Designing a minibinder against translation initiation factor 6

A loop arginine, offering its positive charge beside a patch of aromatic and polar side chains, was the most distinctive residue of this site. It belonged to the target, translation initiation factor 6 from Nitrososphaerota.

The target sequence, possibly one domain of the protein, was: MDIIRLNVYRNPNIGIFLRSNDSHVLIPQGLSKNKVNIIKKYLDVSSLTISIGGSHLIGALTVMNNNAIMVSKLAEGYEIKKIEKQTGLNVVKLESKFTAIGNLIAVNDKGAIVSTLLTEKNVKQISESLQVTVKKMNISSINLAGALINATNKGAIVHPGITKKEIEIVSEVLKVNVEPATVNSGTPYVSSGITANSKNILVGNQTSGPELHILSKAFGI

The 94-residue binder began as: FSPEQLNIVLSLGAPLPYSELLKLFKKNPDFDGFAKDIIDYLEKNGEPSAAPLFKYYHKSGVDFLDDLDDDDDDDDDDDYEVIDKNGRRRRRRR

Folding the sequences together gives this model.
């Protein structure tokens, strides 16, 4: 497993632009062919160039695992149809009053940690669509579970303010080891700077050597 | 401000409800006023923990991605850098 440092749109917050599982990566428009080829090569996936509600911030507006894809209420019908056709996965619009659902939900194939901002109806929709056990909780009293946790089926990283008790809960739900970390030279919103799957890790180019070491430890490299 | 700027702010506006984003958009014709009102809304309505993430994205320039159609992706010195499992760096040169 390799860790690749790169930017998207000259910005190290790559996690808000990209979303991946173990078969596909969703990529916004405007990236060069070379950039797209690097991303899909190192994630070892097929790529799909798409928008969500016309937005380039795919990572902020989607969540996905290997079972399904959930998209923001901003998503348009033609976007949903294209994603379903190209991925073969069910695509479900989360019926939430919030747009940036990628900030609210952290998921792998085993479980999800979701913000306390979400309704019980949202929790049920997430559990059924992504086929996971859902835990509604905040991390260090911050209601942005998706921005604070980045998980694969191999491991997870989390905001460094996480408590020992919260680590135990998150680890039990996601069925992976959980490591406190930062990305991009001290950013505690770990999902902002990373796109990972069970195979490889892409991270923003400002990520330091010590941060790379923690990522390697968390994801089993 | 542009439709792209609005779209970016709407994408970063969690946990702000969409209906409140639309109200703040109509109230503020310029982006700095809109961003300030988003922060104030989050802090006033019991969601102060979300304001630091929005401030981080605003500070990092995510909201001003005007050249999104530009294929010329510049990075520091290389297009990308591969770090192997032992932490060794492999350079990519063209």
């Amino acid at each position: 497993m390799d860790i690749i440092r790169l930017n998207v749109y000259r910005n190290p917050n790559i996690g808000i632009f990209l979303r991946s599982n173990d078969s596909h990566v969703l990529i916004p428009q405007g990236l060069s062919k070379n950039k797209v080829n690097i991303i899909k090569k190192y994630l070892d996936v097929s790529s799909l160039t798409i928008s969500i509600g016309g937005s380039h911030l795919i990572g902020a507006l989607t969540v996905m695992n290997n079972n399904a894809i959930m998209v923001s209420k901003l998503a348009e019908g033609y976007e949903i149809k294209k994603i379903e056709k190209q991925t073969g996965l069910n695509v479900v619009k989360l019926e939430s009053k919030f747009t940036a659902i990628g900030n609210l939900i952290a998921v792998n194939d085993k479980g999800a940690i979701v913000s306390t901002l979400l309704t019980e109806k949202n929790v049920k929709q997430i559990s059924e669509s992504l086929q996971v056990t859902v835990k509604k909780m905040n991390i260090s009293s911050i209601n942005l579970a998706g921005a604070l946790i980045n998980a694969t089926n191999k491991g997870a990283i989390v905001h460094p303010g996480i408590t020992k008790k919260e680590i135990e809960i998150v680890s039990e739900v996601l069925k992976v080891n959980v490591e406190p970390a930062t990305v991009n030279s001290g950013t505690p919103y770990v999902s902002s700077g990373i796109t990972a799957n069970s195979k490889n890790i892409l991270v923003g180019n400002q990520t330091s050597g010590p941060e790379l070491h923690i990522l390697s430890k968390a994801f089993g490299i | 401000f542009s439709p792209e700027q609005l779209n970016i702010v709407l994408s970063l506006g969690a946990p702000l409800p969409y209906s409140e984003l639309l109200k703040l958009f109509k109230k503020n014709p310029d982006f700095d006023g809109f961003a300030k009102d988003i922060i104030d809304y989050l802090e006033k309505n019991g969601e102060p923990s979300a304001a630091p993430l929005f401030k981080y994205y605003h500070k990092s320039g995510v909201d001003f991605l005007d050249d999104l159609d530009d294929d010329d992706d510049d990075d520091d010195d290389d297009d990308y850098e591969v770090i192997d499992k032992n932490g060794r760096r492999r350079r990519r040169r063209r």

Every structure and outcome here came from a predictive model, and real binding may differ. Mutations were always in the binder, and the residues they touched were the target's.

1. We begin with tyrosine 57 to tryptophan, in a helix where the tyrosine lay against the target's Asn13, Ile16 and Ser192. The predicted verdict was reduced binding. The variant could not be placed reliably, perhaps because the double ring was too bulky for this partly polar spot.

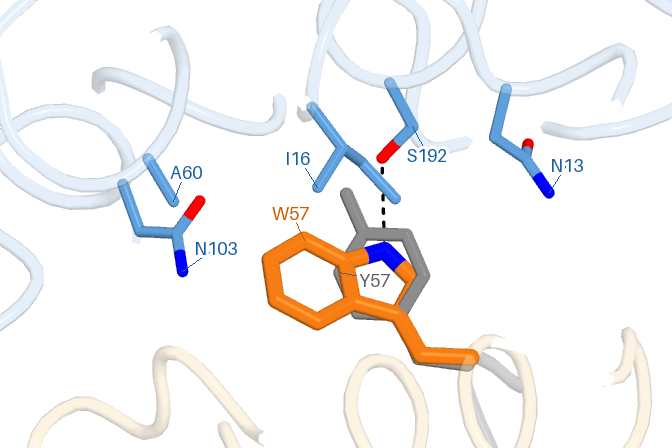
Tyrosine 57 to tryptophan, with the old side chain gray, the new one orange, and target residues including Asn13, Ile16 and Ser192 blue. Here and below, any dashes link polar atoms that lie close in one sampled model; only those that persist from model to model count as bonds in the text.

2. Glutamate 47 to serine changed a loop residue that hydrogen-bonded to the target's Asn143. Compared with the starting design, it produced looser predicted binding. No dependable arrangement emerged; serine was probably too short to reach that partner.

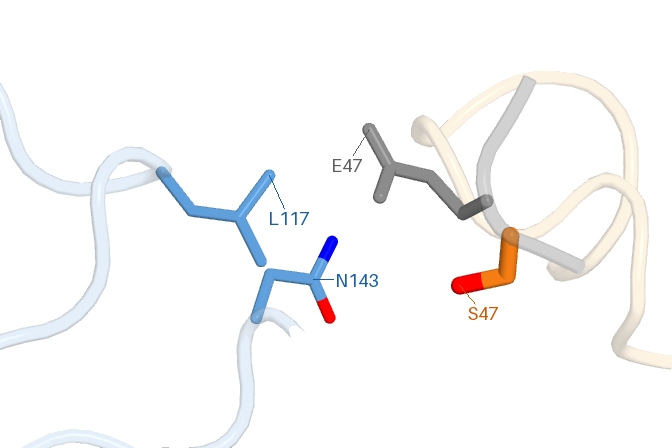
Glutamate 47 to serine, overlaid on the earlier pose near target Leu117 and Asn143.

3. Next came serine 11 to phenylalanine, serine 60 to histidine and leucine 68 to tryptophan. Ser11 had hydrogen-bonded to target Ser55 and touched Leu57 and Leu61, Ser60 had bonded to Asn11 and Asn13, and Leu68 had met Tyr9. For this variant, the computed affinity declined. Its placement was uncertain, and any of the three larger side chains might have crowded the interface.

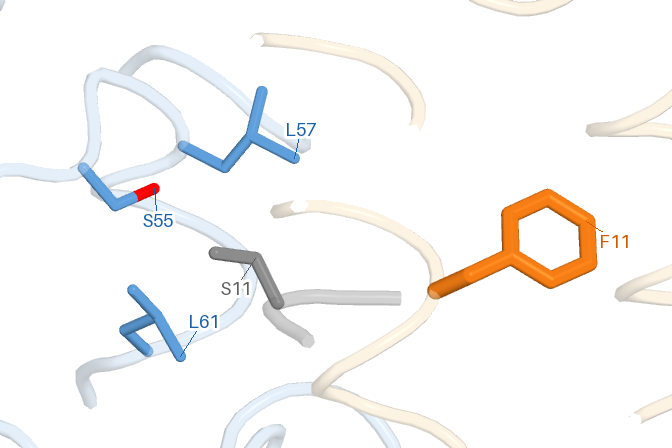
Serine 11 to phenylalanine, overlaid on the earlier pose near target Ser55, Leu57 and Leu61.

4. Aspartate 73 to glycine removed a loop side chain that grazed the target's Tyr9, Arg10 and Lys35. The modelled verdict was essentially unchanged binding, so the starting design stayed. The complex was too uncertain for contacts to explain this.

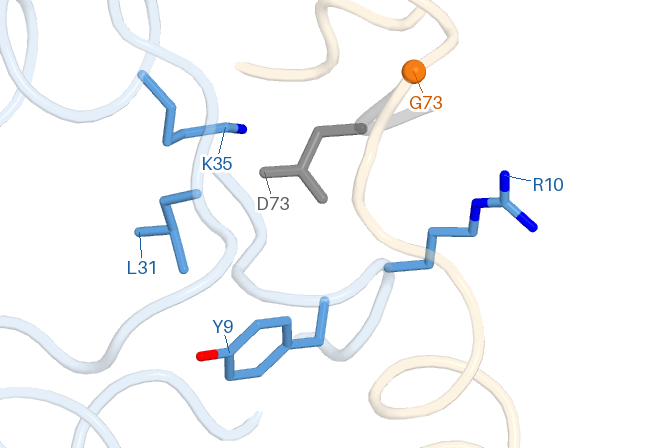
Aspartate 73 to glycine, overlaid on the earlier pose near target Tyr9, Arg10 and Lys35.

5. Alanine 14 to arginine came with tyrosine 56 to aspartate and aspartate 72 to glutamate. Ala14 had touched target Ala100, Tyr56 had hydrogen-bonded to Asn13 and Thr187 while leaning on Tyr189, and Asp72's backbone had bonded to Arg10. Against the best design so far, these produced looser predicted binding. No trustworthy structure resulted, though burying new charges may have been costly.

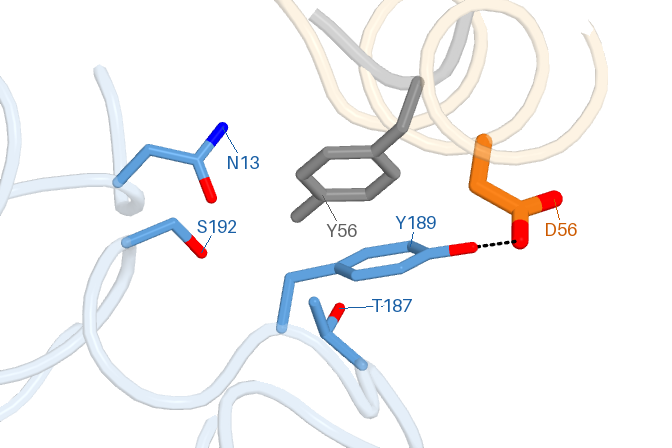
Tyrosine 56 to aspartate beside target Asn13, Thr187 and Tyr189.

6. Tyrosine 56 to phenylalanine removed that hydrogen-bonding hydroxyl, alongside aspartate 71 to glycine and aspartate 79 to glutamate. Asp71 had touched target Ser32, and Asp79 had skimmed Leu6 and Lys35. For this variant, the expected affinity held steady, and nothing was kept. Phe56 still lay against Asn13, Thr187 and Tyr189, and new contacts elsewhere may have offset its lost hydrogen bonds.

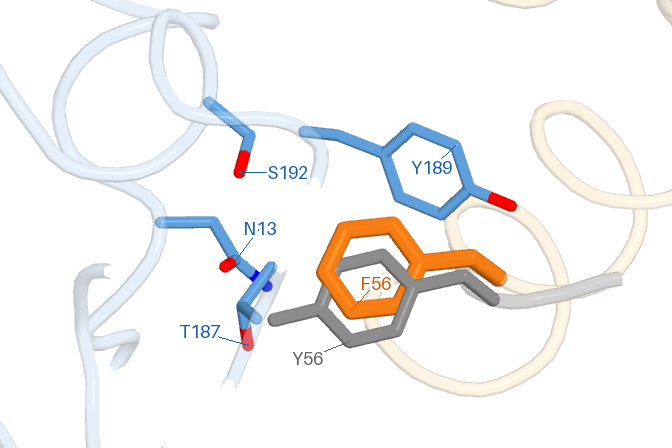
Tyrosine 56 to phenylalanine beside target Asn13, Thr187, Tyr189 and Ser192.

7. Leucine 16 to valine joined serine 60 to alanine and tyrosine 80 to phenylalanine. Leu16 had brushed target Lys97 and Phe98, Ser60 had bonded to Asn11 and Asn13, and Tyr80 had rested on Ile4, Ile38 and Tyr42. The predicted verdict was improved binding, and all three were carried forward. Val16 and Ala60 made only glancing contacts, while Phe80 met Leu6 and Ile38. Binder Tyr57 gained a hydrogen bond to target Asn103, which may have helped, but no single mutation could be credited.

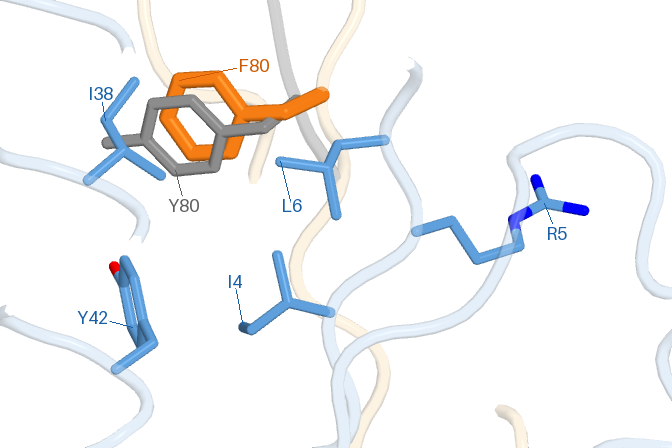
Tyrosine 80 to phenylalanine among target Ile4, Leu6, Ile38 and Tyr42.

8. Then came tyrosine 57 to glutamine, aspartate 73 to glycine and phenylalanine 80 to tyrosine. Tyr57 had contacted target Ile16, Asn103 and Ser192, Asp73 now paired with Arg10, and Phe80 lay on Leu6 and Ile38. Compared with the best design so far, these produced far tighter predicted binding and were adopted. Gln57 hydrogen-bonded to both Asn103 and Ser192, Gly73 had no steady partner, and Tyr80 regained Ile4 and Tyr42. A slim amide plausibly suited its polar partners better than a ring, though that mutation was never tested alone.

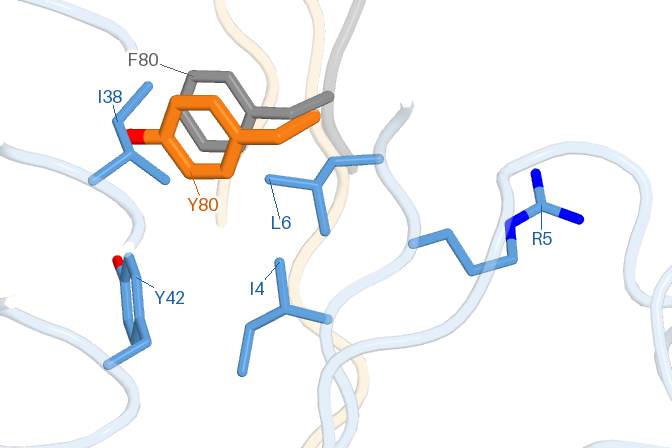
Phenylalanine 80 to tyrosine among target Ile4, Ile38 and Tyr42.

9. Asparagine 7 to tyrosine accompanied proline 17 to histidine and tyrosine 18 to threonine. Asn7 had bonded to the backbone of target Gly54, Pro17 had sat on Lys97 and Phe98, and Tyr18 had covered Lys73, Leu74 and Thr99. For this variant, the computed affinity declined sharply. No reliable placement was found; losing a hydrogen bond and two well-seated rings could explain the drop.

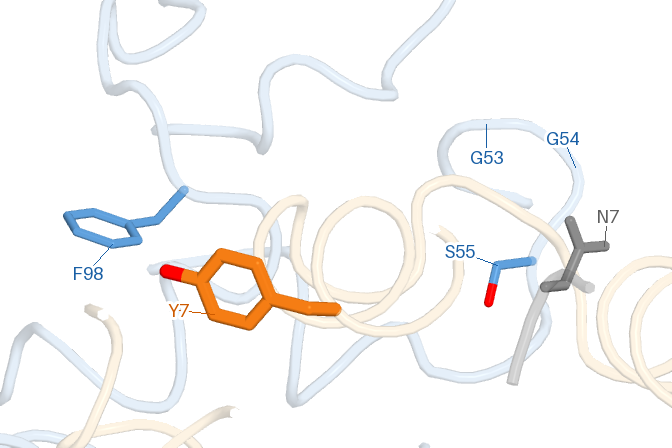
Asparagine 7 to tyrosine, overlaid on the earlier pose near target Gly54 and Ser55.

10. Aspartate 67 to glutamate came with glutamate 81 to phenylalanine and isoleucine 83 to methionine. Asp67 and Glu81 had formed salt bridges with target Arg10 and Arg5 respectively, and Ile83 had touched Ile3 and Leu212. The modelled verdict was about the same binding, and the variant was set aside. Glu67 kept its bridge, while Phe81 could form none. Both 81 and 83 retained their backbone hydrogen bonds to the target's strand, which probably explained the tolerance.

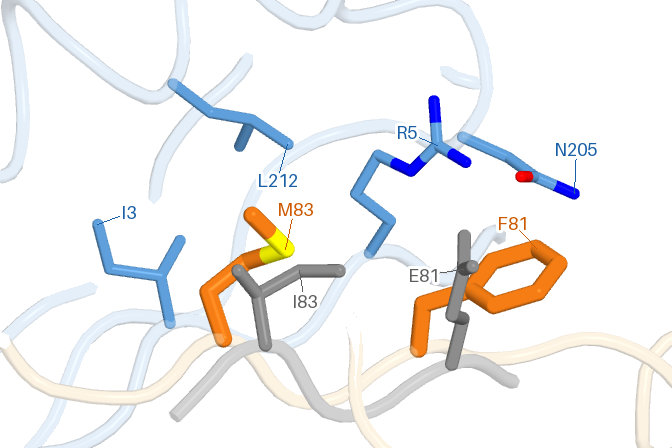
Isoleucine 83 to methionine and glutamate 81 to phenylalanine near target Ile3, Arg5 and Leu212.

11. Isoleucine 8 to valine joined serine 11 to alanine and tyrosine 56 to histidine. Ile8 had touched target Leu57, Ser11 had bonded to Ser55, and Tyr56 to Asn13 and Thr187. Against the best design so far, these produced equivalent predicted binding and were not kept. Val8 eased away from Leu57, and Ala11 lost its hydrogen bond. His56 bonded to Asn13 and Ser192 and still met Tyr189, apparently filling much of tyrosine's role, while binder Gln57 lost its bond to Ser192.

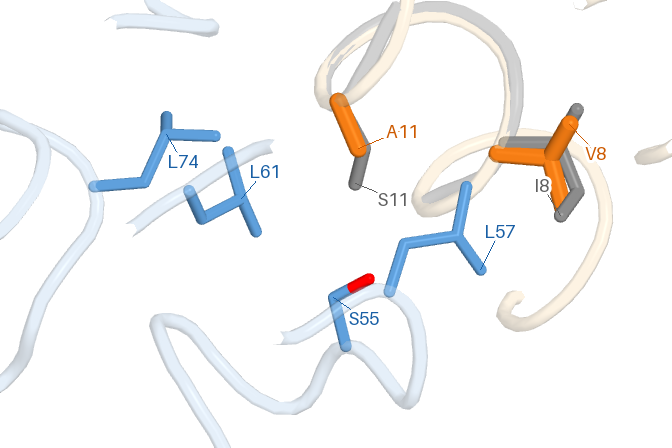
Serine 11 to alanine and isoleucine 8 to valine near target Ser55, Leu57 and Leu61.

12. Isoleucine 8 to valine was then tried alone, shortening the helix residue that rested on target Leu57. For this variant, the predicted affinity improved, and the mutation was kept. Val8 only grazed Leu57, and binder Asp72 and Asp78 lost interactions, so the contacts did not explain the gain.

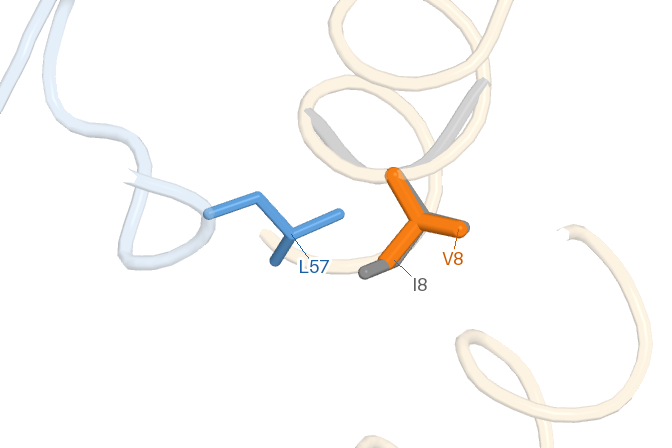
Isoleucine 8 to valine beside target Leu57.

13. Leucine 53 to arginine came with aspartate 75 to isoleucine and glutamate 81 to aspartate. Leu53 had nestled among target Leu144, Ala147 and Tyr189, while Asp75 and Glu81 had paired with Arg10 and Arg5. Compared with the best design so far, these produced far looser computed binding. The model settled on no clear complex. A charge in a hydrophobic patch and a lost salt bridge were both plausible causes.

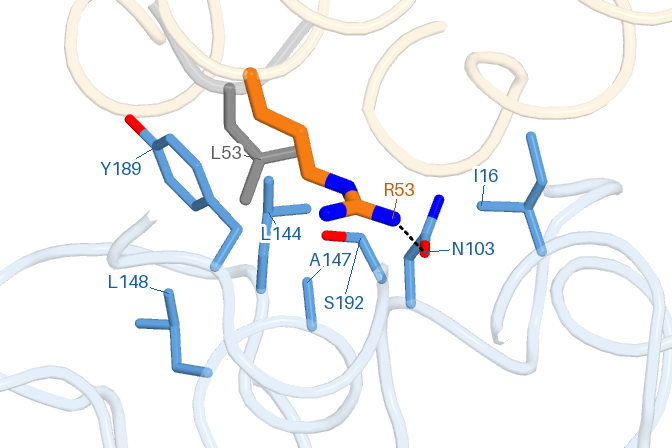
Leucine 53 to arginine among target Leu144, Ala147, Leu148 and Tyr189.

14. Glutamate 47 to alanine, tyrosine 56 to phenylalanine and glutamate 81 to alanine came together. Glu47 had bonded to target Asn143, Tyr56 to Asn13 and Thr187, and Glu81 to Arg5. The predicted verdict was greatly reduced binding. All those side-chain bonds vanished, as did binder Gln57's bond to target Ser192. Earlier variants had tolerated losing the hydroxyl at 56 or the charge at 81, so suspicion fell on position 47 or on the combined losses.

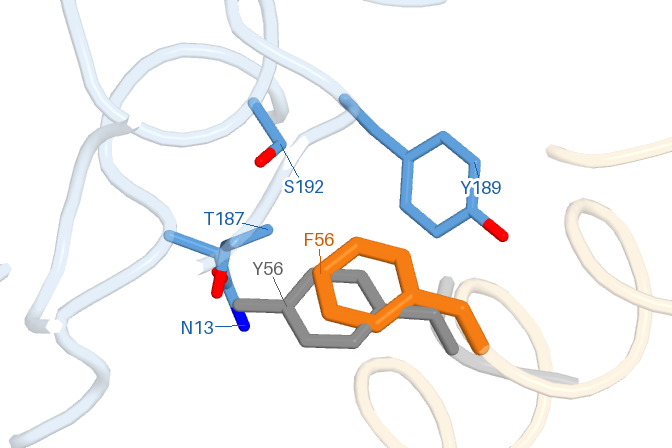
Tyrosine 56 to phenylalanine near target Asn13, Thr187, Tyr189 and Ser192.

15. Phenylalanine 64 to tryptophan enlarged a helix residue surrounded by the target's Tyr9, Phe17, His56 and Leu57. Against the best design so far, it produced far looser modelled binding. Trp64 kept the same four neighbours, while binder Asp67 lost touch with target Tyr9. The contacts explained little, but the pocket may have been too snug for the larger ring.

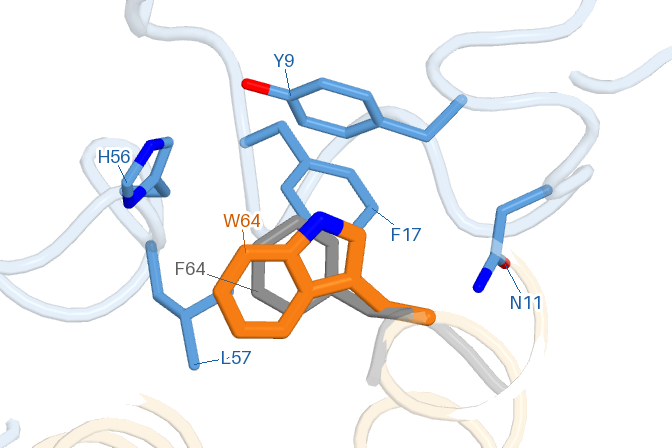
Phenylalanine 64 to tryptophan among target Tyr9, Phe17, His56 and Leu57.

16. Leucine 10 to phenylalanine joined aspartate 63 to glutamine and isoleucine 83 to valine. Leu10's backbone had bonded to target Thr99, Asp63 had brushed Asn11, and Ile83 had met Ile3 and Leu212. For this variant, the expected affinity declined. Those contacts all persisted, with Gln63 also skimming Pro12 and Asn13, so the cause remained unclear.

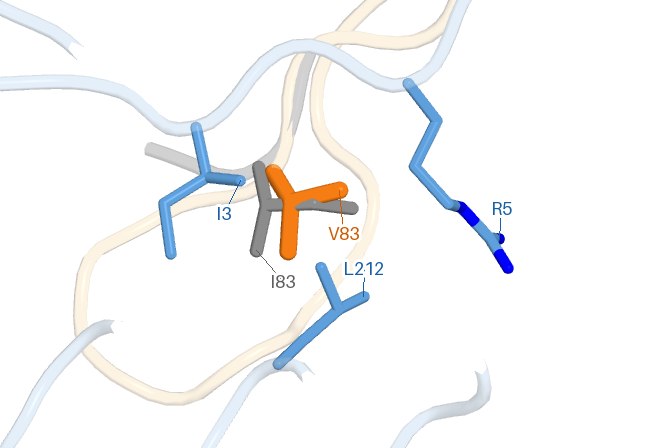
Isoleucine 83 to valine near target Ile3, Arg5 and Leu212.

The best design overall was variant 12, predicted to bind far better than the start and modelled with a confident interface. It carried isoleucine 8 to valine, leucine 16 to valine, tyrosine 57 to glutamine, serine 60 to alanine and aspartate 73 to glycine.

Its sequence was: FSPEQLNVVLSLGAPVPYSELLKLFKKNPDFDGFAKDIIDYLEKNGEPSAAPLFKYQHKAGVDFLDDLDDDDGDDDDDDYEVIDKNGRRRRRRR

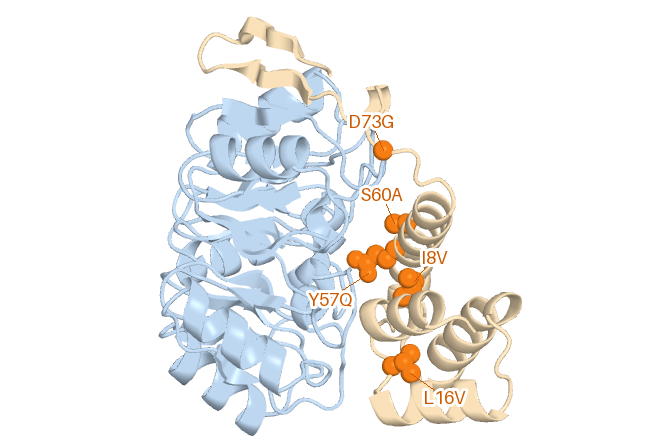
The whole final complex, with the target pale blue, the binder pale orange and side chains that differ from the start as orange spheres.

So what did this target want? The predictions favored a binder helix that alternated hydrophobic and polar contacts: leucine at 53 against target Leu144 and Tyr189, a ring at 56, glutamine at 57 reaching target Asn103 and Ser192, a small residue at 60, and phenylalanine at 64. Around that helix, they favored binder Glu47 bonding to target Asn143, an acidic loop around target Arg10, and a strand paired with the target's backbone, with binder Tyr80 on target Ile4, Ile38 and Tyr42. Near the binder's amino terminus, they favored valine at 8 and keeping Asn7, Pro17 and Tyr18. They disfavored tryptophan at 57 or 64, a short side chain at 47 and, on the weaker evidence of combined mutations, charges at 53 or 56.